Q: The target is a Tubby C-terminal-like domain-containing protein from leotiomyceta.

Target sequence: MASLQRWPVPVIFEKGHITKEETTLEIRCHDRFFRDAVVYDENGETIFAMEAKEPFTSWSVRRSLKDASGCHVWDLRHYKSKLKAWVMESSDGRELCTIEEKQSTTPFTAATALVPIDKGYVTISMESSDSSGIKTLFQTEGTPVAEMHLTENNDKAFLHRRNLDRTAWKLRVTEGTDIGFILGLAFCRAEISHSWRR

Starting minibinder: MFEKVLELAEELSKFGRIDGLNVEVRYFVEIEEDGERIAFIQIFDENGNLLREMPFPESEAEGAVKYLEEMIEEVREQLAEEAAAQ

A: Every structure and outcome discussed here is a computer prediction, with nothing measured.

Q: The first mutant makes the binder changes p.Phe56Lys and p.Glu62Asp. Phe56 rests against target Trp59, while Glu62 grazes the target's own Phe56. What happens?

A: The calculation disfavors it. Lys56 hydrogen-bonds to the backbone of target Ser58, and Asp62 makes no lasting contact. Losing aromatic packing on Trp59 may matter, though the changes can't be separated.

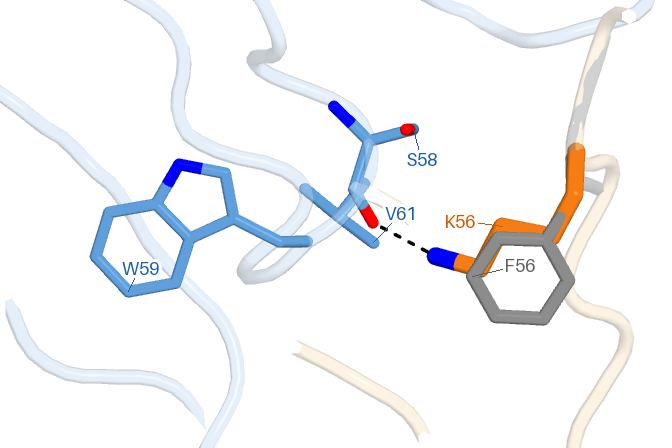
p.Phe56Lys near target Ser58 and Trp59, with the old side chain gray, the new one orange and target residues blue. Each close-up shows one of several predicted models, with close polar atoms joined by dashes; a bond that most other predictions lack is treated as absent in the text.

Q: Back on the starting design, what about p.Glu74His? This helix glutamate lies against target Lys80 and hydrogen-bonds to Ser81.

A: It is strongly disfavored, and no reliable binding arrangement emerges. An acid probably suits this lysine-rich loop better than a mostly neutral ring.

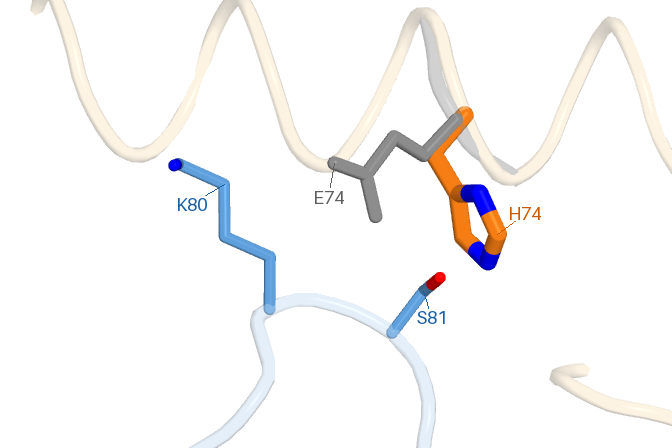
p.Glu74His overlaid on the earlier pose, beside target Lys80 and Ser81.

Q: And p.Glu32Ala with p.Tyr67Asn? Glu32 has no stable contact; Tyr67 touches target Trp59 and Lys80.

A: This pair is disfavored. The binder shifts, Asn67 meets target Thr57 and Ser58, and Ala32 skims Arg32 and Leu159. Asparagine may be too small to replace the ring.

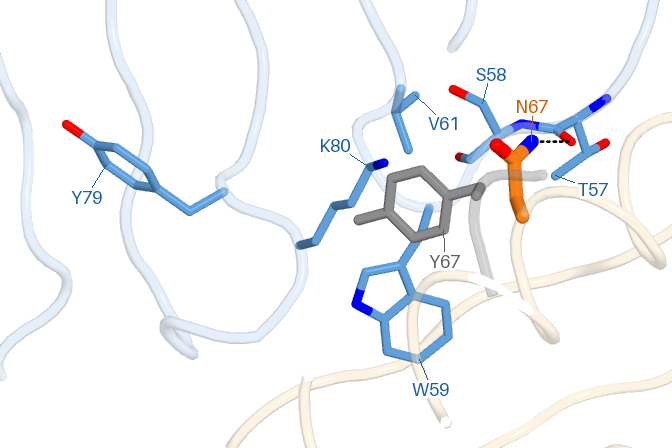
p.Tyr67Asn with target Thr57, Ser58, Trp59 and Lys80.

Q: Does p.Leu21Glu matter? This loop leucine has no consistent partner on the target.

A: The calculation is essentially indifferent, so the starting design stays. Glu21 forms a salt bridge with target Lys84, perhaps only repaying the cost of displacing water.

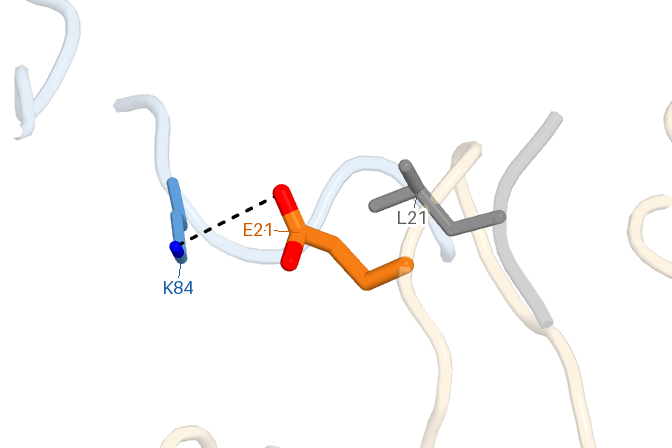
p.Leu21Glu beside target Lys84.

Q: Next come p.Asn49Arg and p.Ser59Arg, both in loops. Asn49 brushes target Gln103, and Ser59 has no regular contact.

A: The calculation strongly favors this mutant, which becomes the best design so far. In a shifted pose, Arg49 forms a salt bridge with target Glu101, hydrogen-bonds to Ser195 and lies against Trp196, despite the like charge of nearby Lys84. Arg59 only grazes target Phe56. The contacts point toward Arg49, but the gain belongs to the pair.

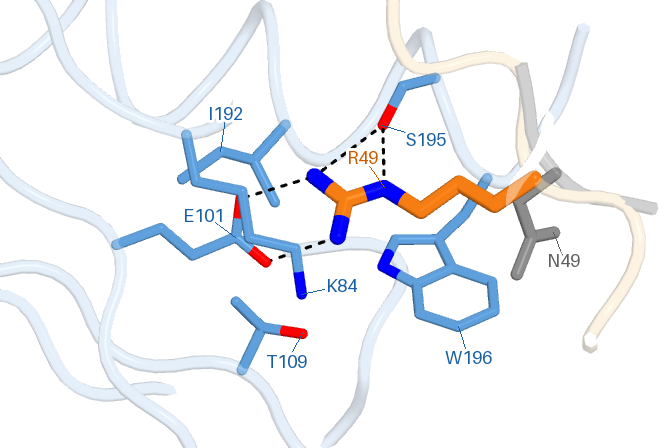
p.Asn49Arg among target Lys84, Glu101, Ser195 and Trp196, with the old binder overlaid on the new pose.

Q: With both arginines kept, what does p.Phe40Val do? This strand residue originally touched target Arg32 and Phe33 but now has no steady partner.

A: It is favored and carried forward. Val40 and binder Pro55 both settle against target Phe33, and binder Glu30 pairs with Arg32. The smaller side chain, well suited to a strand, may let the sheet fit more closely.

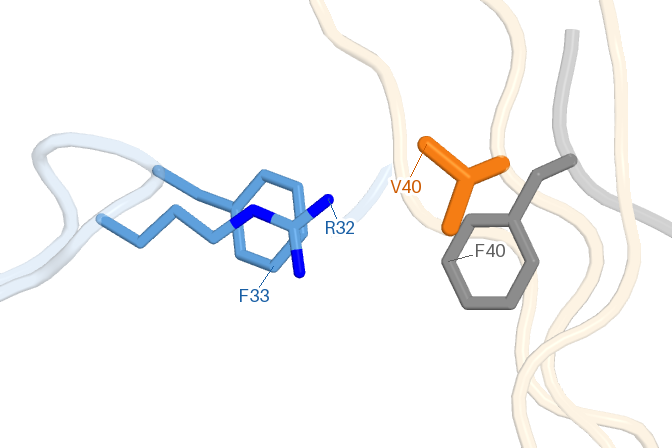
p.Phe40Val near target Arg32 and Phe33.

Q: Building on that, take p.Phe44Ala with p.Arg49Asp. Phe44 leans on target Arg198, and Arg49 engages Glu101, Ser195 and Trp196.

A: The pair is heavily disfavored. Ala44 loses contact, Asp49 merely brushes target Arg197 and Arg198, and binder Leu50 loses its backbone hydrogen bond to Ser195. Lost packing and an acid unsuited to Glu101 could both contribute.

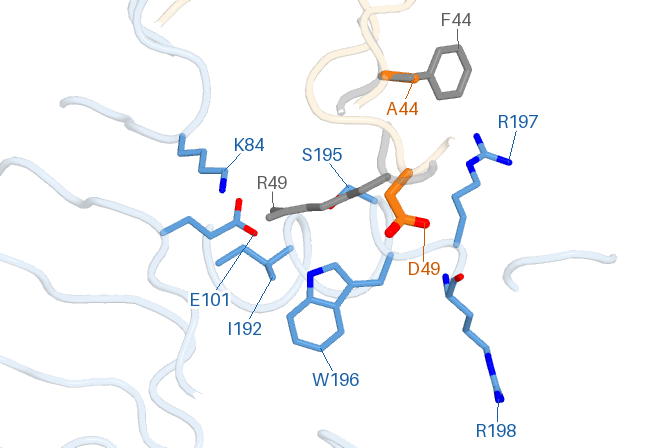
p.Arg49Asp and p.Phe44Ala with target Glu101, Ser195, Trp196 and Arg198.

Q: How about p.Arg52Gln with p.Gln78Asn? Arg52 touches target Leu83 and hydrogen-bonds to His78 and the backbone of Tyr79, Lys80 and Lys82. Gln78 bonds to Ser81's side chain and backbone.

A: The calculation disfavors them by a wide margin. Gln52 retains only the Leu83 contact, and Asn78 only Ser81's side chain. Both shorter residues probably hold this loop less well.

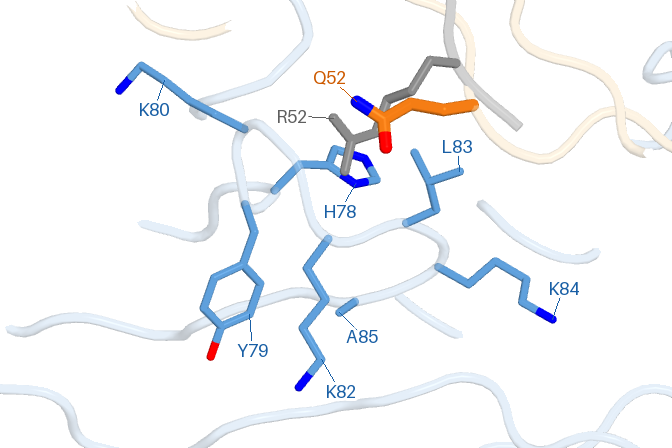
p.Arg52Gln beside the target stretch from His78 to Ala85.

Q: Consider p.Asp19Gln with p.Pro55Val. Asp19 sits against target Lys82 and Leu83, hydrogen-bonding to the latter's backbone; Pro55 touches Phe33.

A: This mutant is strongly disfavored. The binder repositions, with Gln19 on target Trp59 and Val55 on Leu159. Both original footholds are gone, and either change could be responsible.

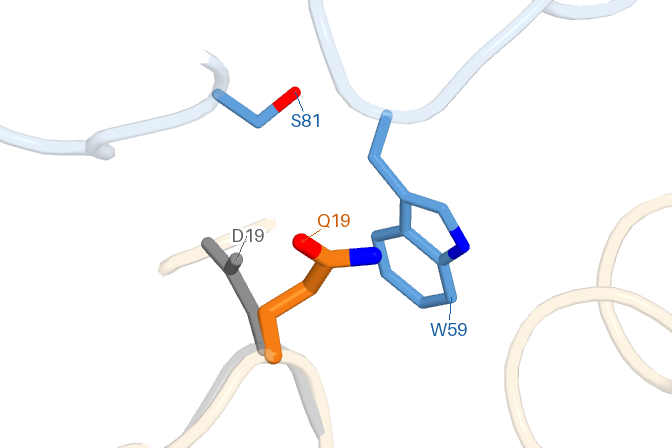
p.Asp19Gln near target Trp59 and Ser81, with the old binder overlaid on the new pose.

Q: What if p.Arg52His alone replaces the arginine that bonds to target His78 and the adjoining loop?

A: That is sharply disfavored. His52 still touches target His78 and Leu83 but makes none of the hydrogen bonds. Arginine's reach and multiple donors seem to be what this site rewards.

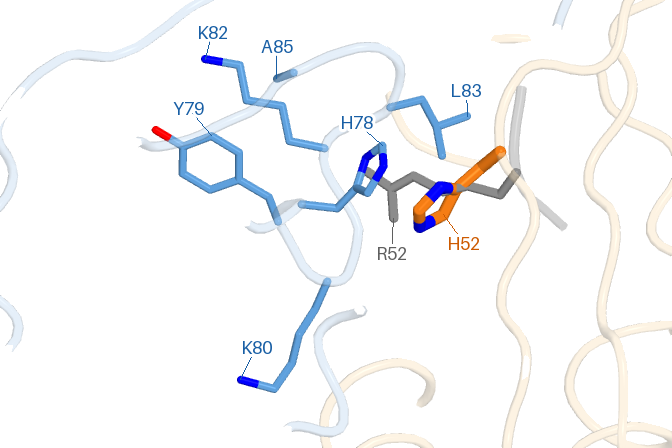
p.Arg52His with target His78, Tyr79, Lys80, Lys82 and Leu83.

Q: And p.Ile18Pro, where the loop isoleucine rests on target Leu83?

A: The calculation weighs heavily against it. Pro18 has no lasting contact, and neighboring Asp19 stops packing on Leu83. Proline likely both removes a hydrophobic contact and distorts the binder's loop.

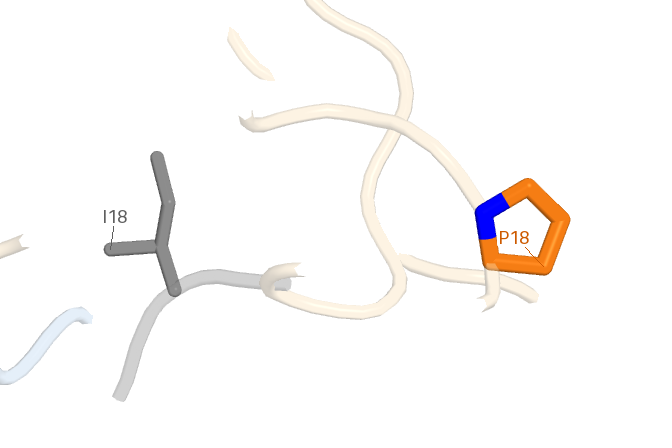
p.Ile18Pro, with the old binder overlaid on the new pose and no target residue near enough to draw.

Q: How does p.Asp19Leu fare, replacing the aspartate against target Lys82 and Leu83?

A: It is markedly disfavored. The pose moves, and Leu19 touches target Trp59 and Leu83, while binder Ile18 and Ile43 leave Leu83. Hydrophobic contact apparently can't substitute for the acid and its hydrogen bond.

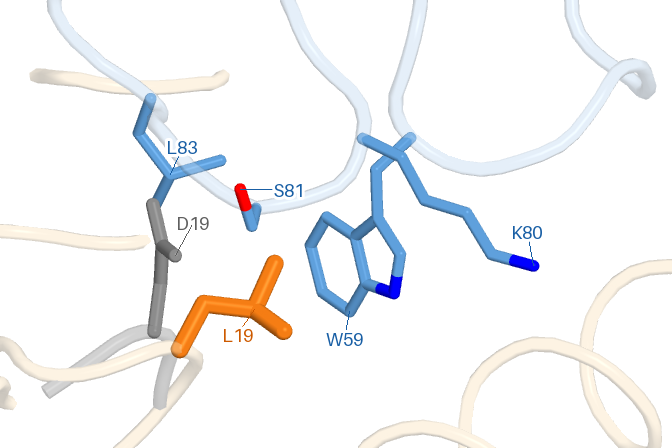
p.Asp19Leu near target Trp59 and Leu83, with the old binder overlaid on the new pose.

Q: Then p.Asp19Asn, giving that same residue at Lys82 and Leu83 a similar shape without the charge?

A: Again the calculation strongly disfavors it. Asn19 keeps the hydrogen bond to target Leu83's backbone and touches Ser81 and Lys82. That bond is evidently insufficient, suggesting that negative charge matters near Lys82 and Lys84.

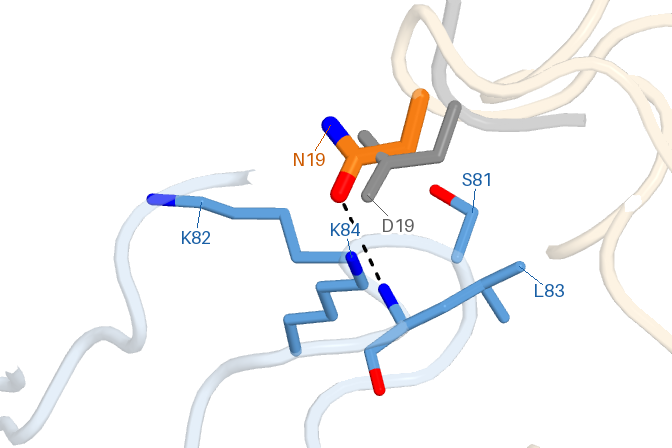
p.Asp19Asn with target Ser81, Lys82, Leu83 and Lys84.

Q: What about p.Glu53Thr? This strand glutamate forms a salt bridge with target Arg32 and touches Phe33.

A: It is disfavored by a large margin. Thr53 keeps Phe33, but the missing salt bridge is a likely cost. Binder Leu50 also loses its backbone bond to target Ser195.

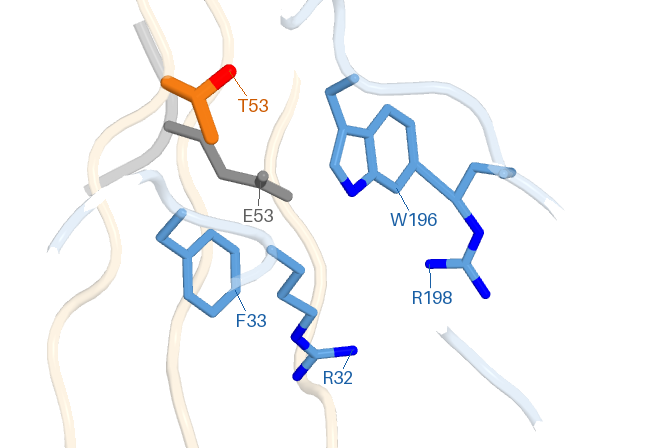
p.Glu53Thr beside target Arg32 and Phe33.

Q: Suppose p.Arg49Trp replaces the arginine at target Glu101, Ser195 and Trp196.

A: The calculation strongly disfavors that. Trp49 lies against target Gln103 and Trp196, without the salt bridge or Ser195 hydrogen bond. This single change suggests that arginine's polar contacts matter beyond its bulk.

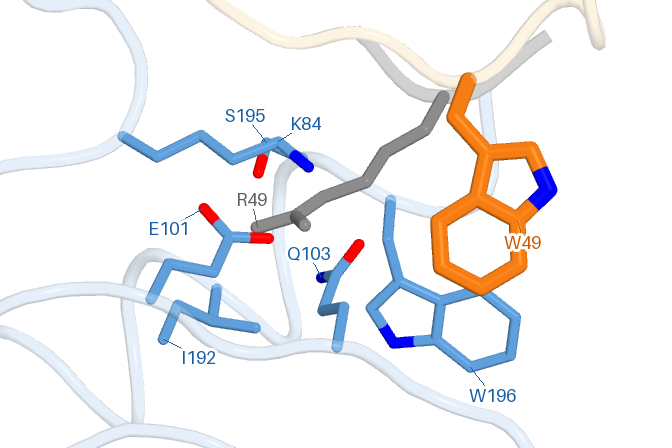
p.Arg49Trp among target Glu101, Gln103, Ser195 and Trp196.

Q: And p.Asp19Glu with p.Arg49Glu? The old residues meet target Lys82 and Leu83, and Glu101, Ser195 and Trp196, respectively.

A: Heavily disfavored, this mutant has no dependable predicted pose. Glu49 might repel target Glu101 and Glu19 might be too long, but neither is tested alone.

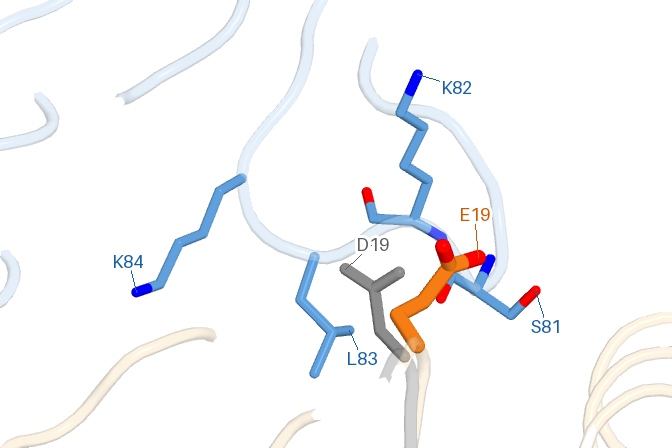
p.Asp19Glu overlaid on the earlier pose, near target Lys82, Leu83 and Lys84.

Q: What of p.Glu60Lys with p.Met71Leu? Glu60 touches target Phe56 and hydrogen-bonds to Ser58 and Trp59; Met71, in a helix, rests on Lys80.

A: The pair is neither favored nor disfavored to any real degree, so the best design so far stands. Lys60 still touches target Trp59, and Leu71 meets Lys80 and Ser81. Retained packing may suffice, or opposing effects may cancel.

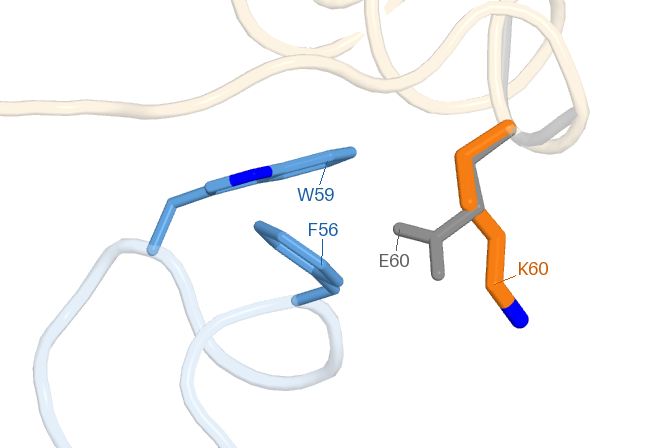
p.Glu60Lys near target Phe56 and Trp59, with the old binder overlaid on the new pose.

Q: How about p.Arg52Trp, at the arginine bonded to target His78 and the backbone of Tyr79, Lys80 and Lys82?

A: It is strongly disfavored by the calculation. The binder shifts, and Trp52 touches only target Leu83. Like glutamine and histidine, tryptophan seems unable to reproduce arginine's hydrogen bonds.

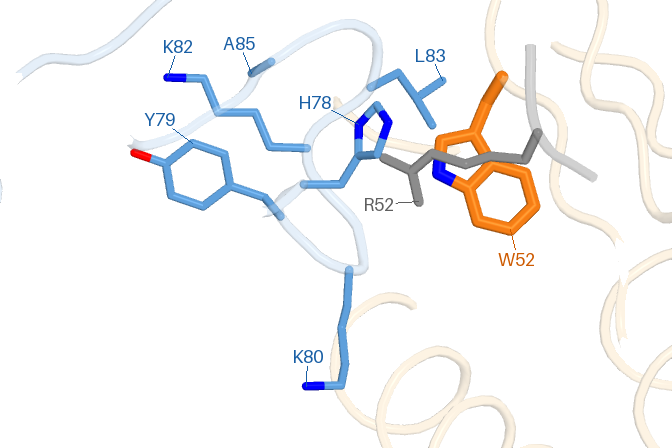
p.Arg52Trp beside target His78, Lys80, Lys82 and Leu83.

Q: Which design comes out best overall?

A: The one carrying p.Phe40Val, p.Asn49Arg and p.Ser59Arg. The calculation favors it greatly over the start, and its interface is confidently predicted.

Final sequence: MFEKVLELAEELSKFGRIDGLNVEVRYFVEIEEDGERIAVIQIFDENGRLLREMPFPEREAEGAVKYLEEMIEEVREQLAEEAAAQ

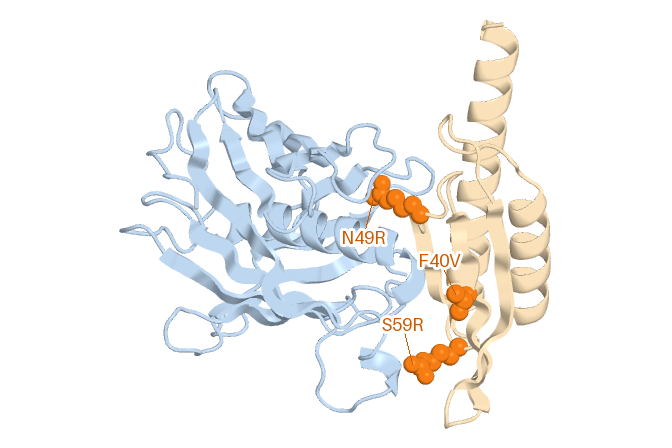
The final complex, with the target pale blue, the binder pale orange and side chains differing from the start as orange spheres.

Q: So what does this target want from a binder?

A: The predictions favor a close, varied grip on the target's Tyr79 to Lys84 loop: binder Arg52 donating hydrogen bonds to its backbone, the acids Asp19 and Glu74 near its lysines, and hydrophobic Ile18 on Leu83, which Ile43 and Leu51 also cover. They favor arginine at binder position 49, reaching target Glu101, Ser195 and Trp196. At target Arg32 and Phe33, they favor the acid Glu53 and compact Val40. Binder Phe56 and Tyr67 may be worth keeping as aromatic partners for target Trp59, though that evidence comes only from paired changes.

The predictions disfavor removing the charge at binder positions 19, 53 or 74, putting proline at 18, and trading either Arg49 or Arg52 for a bulky ring. Positions 21, 60 and 71 appear more tolerant, and an extra salt bridge alone need not improve predicted binding.